Client: The target is a thioredoxin from Pezizomycotina fungi: MASSGVHNLQAHNSKADFDSARAETGTLMVVDFFATWCGPCKAIAPQVVKMSSTYPSARFYKIDVDEVPEVAQELSIRAMPTFVLFKDGQEVATVVGANPTALEAAIKQHV

The starting nanobody is: EVQLVESGGGLVQAGGSLRLSCVASGISSFSDTVAWYRQPPGNERDWVATILRTLQFYADSVKGRFTVSRDNAKNTLYLQMNSLEPEDTATYYCWDKKRDIWGQGTLVTVSS

Computed backbone of the complex, before any changes:
């Protein structure tokens, strides 16, 4: 089993990489918006990694809002963590807060 | 020489309000990410609130009671604290993330 299915989009052209990943069709994209100053973000991270293994048809990404502020601003991220789900370039769900039950339910609904 | 200086702390009754300021000198502007932390007596430093450019984030314990803002013209970061509780008693510090610099702190004491 892969040790991580969560791709980190916080280096180089992270906005461009996010836009490119969001544009991919046919699969669910799960984006974890986090920050290093966010305790709940750290606490839920292992469960998100586990979900990436449970739902291998979905693409999992994480974005440090401090490293890619323009994406956080574009999506009006107001709380940490926030998970935004995309399919075919469209936002299909948002899960606010460290709520693994709600996150997994949203992933199941849209895979 | 870059310095952050907090002010506005003091003794306040529970339910009261205070506004903290953090003035930066030696730089033309704060980094994109600036934050307030607090250290209760005998405890570790805890995150309180962050401004990331135009976005504001709050710890659950202060959400709805505290408001973080900045005035770029005055090179000043603010923390408006309302409905203060004894648990808010701490030394409050401002932090510039990119430069990794801290102020010296301002003490807030909330009496019951």
């Amino acid at each position: 089993m892969a040790s991580s299915g969560v791709h980190n989009l916080q280096a180089h052209n992270s906005k461009a990489d996010f836009d490119s990943a969001r544009a991919e069709t046919g699969t669910l994209m799960v984006v974890d918006f986090f920050a290093t100053w966010c305790g709940p973000c750290k606490a839920i991270a292992p469960q998100v990694v586990k979900m990436s293994s449970t739902y291998p048809s979905a693409r999992f990404y994480k974005i440090d809002v401090d490293e890619v502020p323009e994406v956080a601003q574009e999506l009006s991220i107001r709380a940490m963590p926030t998970f935004v789900l995309f399919k075919d370039g469209q936002e299909v769900a948002t899960v606010v807060g460290a709520n693994p039950t709600a996150l997994e339910a949203a992933i199941k609904q849209h895979v | 020489e870059v310095q952050l200086v907090e002010s506005g702390g003091g003794l306040v009754q529970a339910g009261g309000s205070l506004r903290l300021s953090c003035v930066a000198s030696g730089i033309s502007s704060f980094s994109d990410t600036v934050a307030w932390y607090r250290q209760p007596p005998g405890n570790e430093r805890d995150w309180v609130a962050t401004i990331l450019r135009t976005l504001q984030f709050y710890a659950d314990s202060v959400k709805g009671r505290f408001t973080v803002s900045r005035d770029n013209a005055k090179n000043t970061l603010y923390l408006q604290m309302n409905s203060l509780e004894p648990e808010d008693t701490a030394t409050y510090y401002c932090w510039d993330k990119k430069r990794d610099i801290w102020g010296q702190g301002t003490l807030v004491t909330v009496s019951s």

How does it sit?

Consultant: Its CDR2 loop covers much of the site. Binder Phe57 lies against target Trp37 and the loop from Ile77 to Met80, while binder Leu52, Arg53, Thr54 and Leu55 meet the helix carrying Pro69, Ala72 and Gln73. Binder Trp47 and Thr50 also touch target Trp37. Target Asp66 makes a hydrogen bond with CDR1's Thr33 and a salt bridge with CDR3's Lys97. Numbering is sequential along each chain. All structures and binding effects here are computed and would need experimental confirmation.

Client: Is T33K+R53I harmful or helpful to the complex?

Consultant: Very harmful, the predictions say. Binder Thr33 hydrogen-bonds to target Asp66, and Arg53 to target Gln73. Lysine is much longer than threonine, and isoleucine's side chain cannot hydrogen-bond. The mutant has no reliable placement, and either mutation could be responsible.

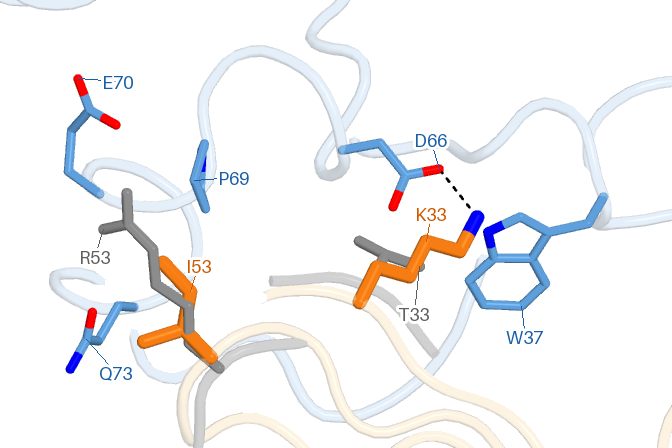
T33K+R53I near target Asp66, Pro69 and Gln73, with old side chains gray, new ones orange and target residues blue. Each close-up shows one of several predicted models, with close polar atoms joined by dashes; some don't hold up in repeat predictions, and the text doesn't count them.

Client: Does T50M+F57V make it a weaker binder?

Consultant: Yes, it is predicted to be far weaker. Both original residues touch target Trp37, and Phe57 also covers the target's Ile77 to Met80 loop. Valine may be too short or methionine too bulky, but the mutant's position is too uncertain to tell.

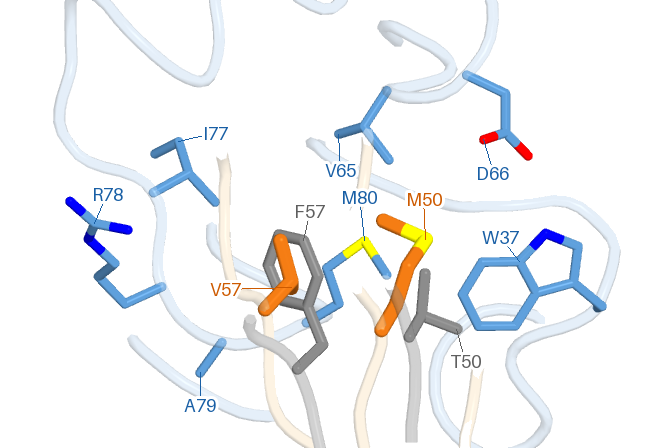
T50M+F57V beside target Trp37, Ile77 and Met80.

Client: Does T33S+T50N make the association less stable?

Consultant: Yes, the modelled association is less stable. Binder Ser33 keeps the hydrogen bond to target Asp66, and Asn50 adds one to target Trp37 while still touching it. The contacts don't explain the decline.

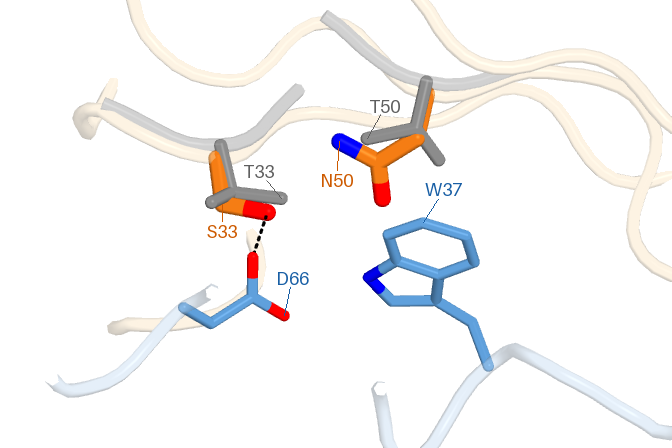
T33S+T50N with target Trp37 and Asp66.

Client: Does T50Y+W95L help or harm?

Consultant: The computed harm is large. Binder Tyr50 gains a hydrogen bond to target Trp37, as does Trp47, while Leu95 gives up tryptophan's faint touch there. Binder Thr33 loses target Asp66, and Arg53 its bond to target Gln73. Tyrosine's bulk may unsettle these neighbors, though the mutations can't be separated.

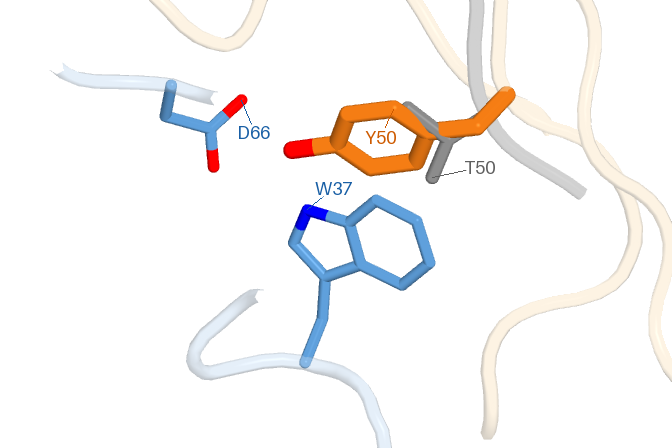
T50Y near target Trp37 and Asp66.

Client: Is binding weaker with T50Y+R53F?

Consultant: Yes, far weaker in the prediction. Rings replace the small binder threonine against target Trp37 and the arginine bonded to target Gln73. No dependable binding arrangement emerges, so neither ring can be singled out.

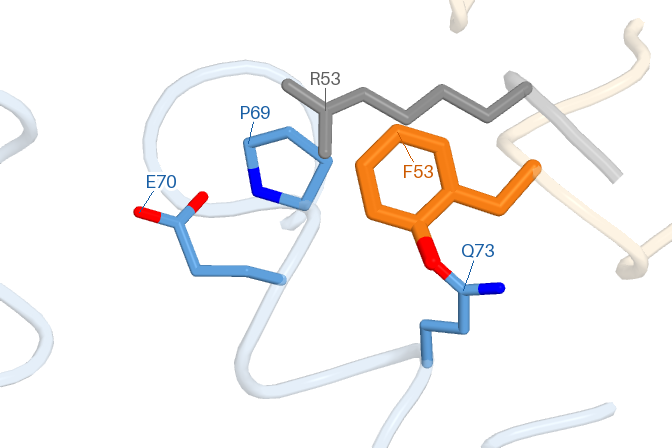
R53F beside target Pro69, Glu70 and Gln73.

Client: Does F57N destabilize the association?

Consultant: Yes, the expected loss of stability is large, and the binder has no clear placement. Its Phe57 covers a largely hydrophobic patch that includes target Trp37, Ile77 and Met80. A small polar amide probably fills that space poorly and is costly to bury.

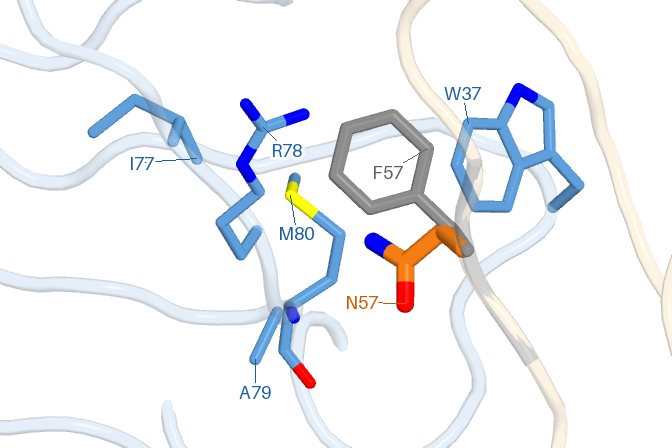
F57N laid onto the earlier design's pose, with target Trp37 and Ile77 to Met80.

Client: Is T33N helpful or harmful?

Consultant: Harmful, by prediction. Binder Asn33 still hydrogen-bonds to target Asp66 but lacks threonine's close fit against it. Shape seems to matter here as well as the bond.

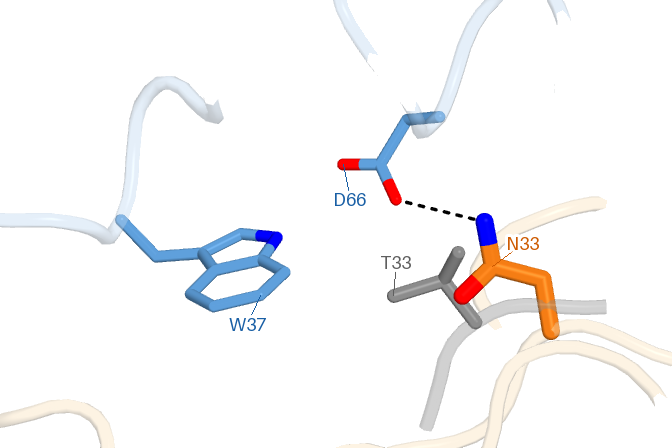
T33N with target Trp37 and Asp66.

Client: Does Y58V weaken binding?

Consultant: No, predicted binding is stronger, and this becomes the best design so far. Binder Tyr58 has no lasting target contact, whereas Val58 rests against target Ala79 and forms backbone-to-backbone hydrogen bonds with Arg78 and Met80. Valine favors an extended backbone, which may help this pairing.

The binder also shifts. Its framework Tyr37 bonds to the backbone of target Trp37, and its Trp47 reaches target Cys38 and Met80. In exchange, binder Thr33, Leu52 and Arg53 ease away from target Asp66, Val65 and Pro69, respectively.

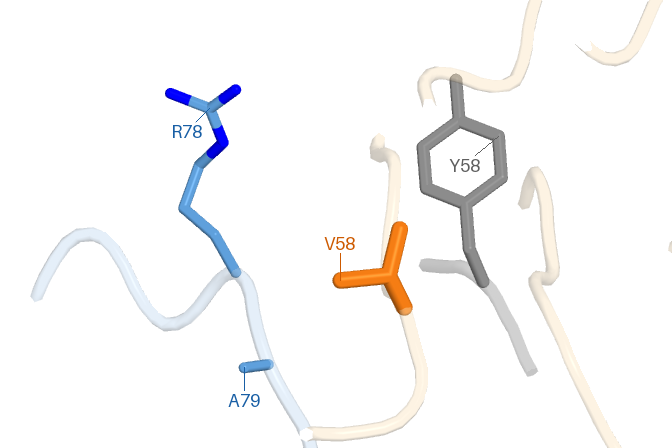
Y58V beside target Arg78 and Ala79.

Client: With Val58 in place, does K97Y make the association less stable?

Consultant: Yes, computed stability falls. Binder Tyr97 touches target Asp66 and hydrogen-bonds to Glu67, but lysine's salt bridge to Asp66 is gone. The binder shifts again, recovering the contacts it just traded away and losing the new framework ones. A positive charge probably suits this acidic spot better.

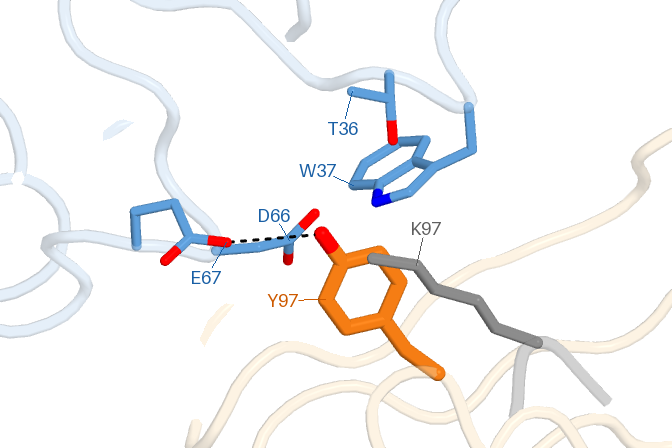
K97Y near target Trp37, Asp66 and Glu67.

Client: Is F57L harmful or helpful?

Consultant: It is predicted to help, and joins Val58 in the best design so far. Like phenylalanine, binder Leu57 touches target Trp37, Ile77 and Met80, but it trades Val65 and Ala72 for Arg78. Binder Leu52 gains target Val65 and Asp66, while Leu55 loses Pro69. Leucine may let the loop settle more comfortably while keeping the patch covered.

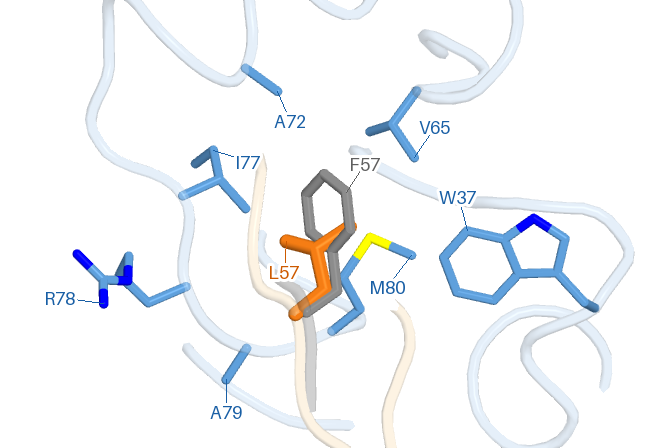
F57L among target Trp37, Val65, Ile77 and Met80.

Client: Does T50G+L57M give a weaker binder?

Consultant: Yes, far weaker as modelled. Binder Gly50 has no side chain to meet target Trp37. Met57 also loses Trp37, along with Ile77, though it gains Val65, and Val58 leaves target Ala79. Uncovering the tryptophan is a plausible cause, and both mutations contribute to that exposure.

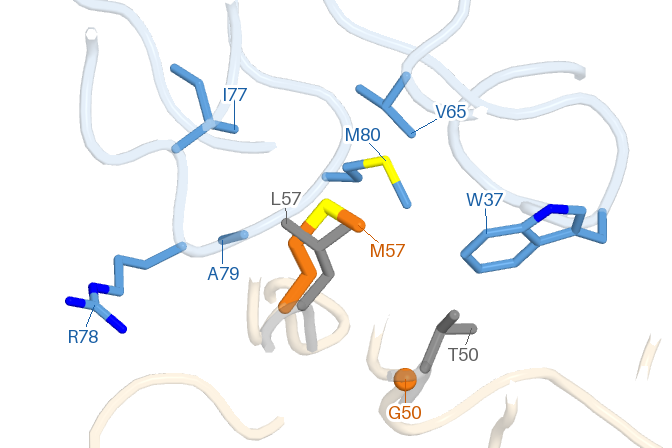
T50G+L57M near target Trp37, Val65, Ile77 and Met80.

Client: Is the association less stable with S29L?

Consultant: Yes, it is expected to be less stable. Neither residue at this CDR1 position keeps contact with the target, and binder Leu55 even gains target Ala72. The contacts leave this result unexplained.

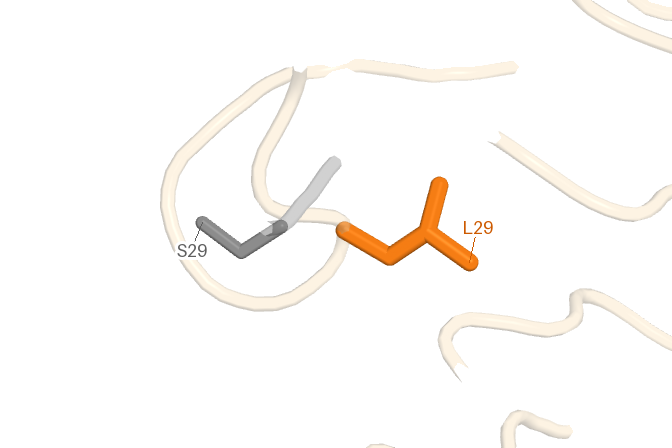
S29L, with the old binder laid onto the new pose and no target residue near enough to draw.

Client: Does T50N+L55Y harm or help the complex?

Consultant: It does substantial harm in the prediction. Binder Thr50 lies against target Trp37, and Leu55 against target Gln73. The replacements are more polar and, at 55, bulkier, but with no trustworthy placement the cause stays open.

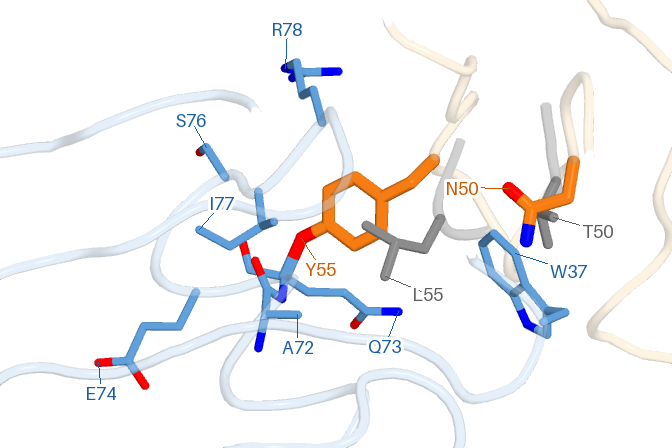
T50N+L55Y near target Trp37, Ala72 and Gln73.

Client: Does S28T make binding weaker?

Consultant: No, predicted binding is about the same. Neither serine nor threonine at this CDR1 position holds a target contact, so the added methyl has little to act on. It isn't kept.

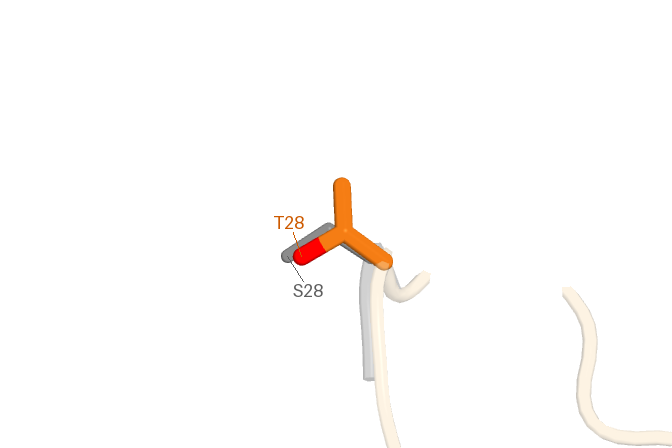
S28T, with no target residue close enough to show.

Client: Does S28T+L52V make the association less stable?

Consultant: No, the modelled association is more stable, and both mutations enter the best design so far. Binder Thr28 stays off the target and is neutral alone, so L52V probably supplies the gain. Val52 keeps target Asp66 and Pro69 but releases Val65, which binder Leu57 picks up. Binder Leu55 gains target Pro69 and Ala72. The shorter side chain seems to let its neighbors close in.

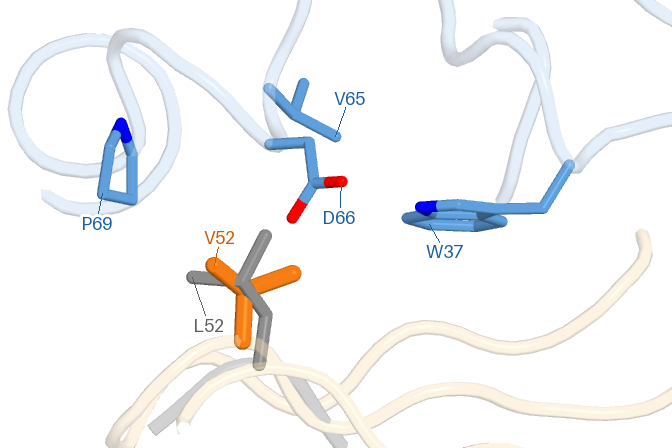
L52V beside target Val65, Asp66 and Pro69.

Client: Is L57Y harmful or helpful?

Consultant: Very harmful, as computed. Binder Tyr57 touches the same target residues as leucine, but Val52 loses target Pro69, Leu55 loses Ala72, and binder Asp60 loses its backbone hydrogen bond with target Met80. The larger, hydroxyl-bearing ring may prop the surfaces apart.

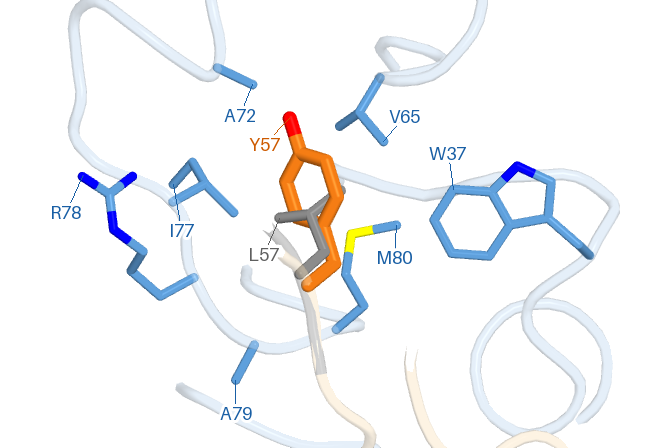
L57Y among target Trp37, Val65, Ile77 and Met80.

Client: Does Q56L make it a weaker binder?

Consultant: No, expected binding is essentially unchanged, and glutamine stays. Either binder residue only grazes target Ile77 and Arg78, so added hydrophobicity probably has little to bury against.

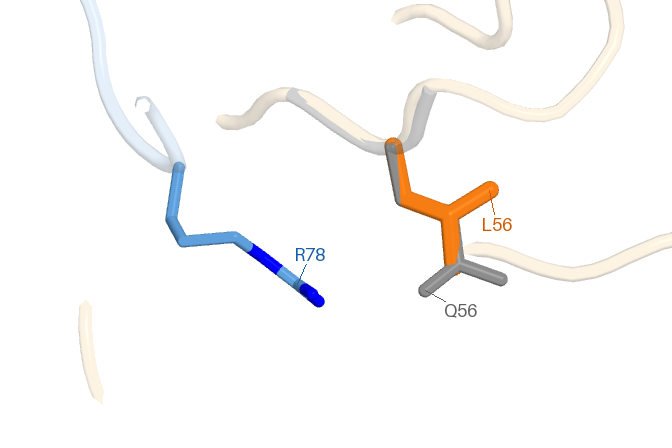
Q56L beside target Arg78.

Client: Which design comes out best overall?

Consultant: The one carrying S28T+L52V+F57L+Y58V, predicted to bind far better than the start, with a confidently modelled interface: EVQLVESGGGLVQAGGSLRLSCVASGITSFSDTVAWYRQPPGNERDWVATIVRTLQLVADSVKGRFTVSRDNAKNTLYLQMNSLEPEDTATYYCWDKKRDIWGQGTLVTVSS

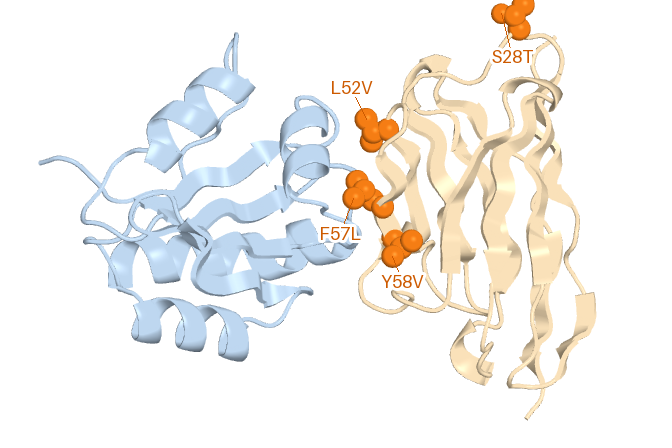
The whole final complex, with the target pale blue, the binder pale orange and the side chains that differ from the start as orange spheres.

Client: What does this target want from a binder?

Consultant: The predictions favor hydrophobic cover of moderate size around target Trp37, Val65, Ile77 and Met80. At binder position 57, leucine does better than phenylalanine, while asparagine and tyrosine do badly. Binder Trp47, Thr50 and Trp95 also surround target Trp37. Every mutant replacing Thr50 fares worse, though each carries a second mutation.

Along the target's Arg78 to Met80 loop, they favor backbone pairing through binder Val58 and Asp60. Toward the helix, a compact Val52 lets Leu55 lie against target Pro69, Ala72 and Gln73, with binder Thr54 bonded to Gln73. At target Asp66, they favor Thr33's small hydroxyl side chain and Lys97's positive charge.

They argue against uncovering target Trp37, putting polar groups at binder 57, giving up the salt bridge, or placing leucine at binder 29. An extra hydrogen bond alone is no assurance of better predicted binding if the surrounding fit suffers.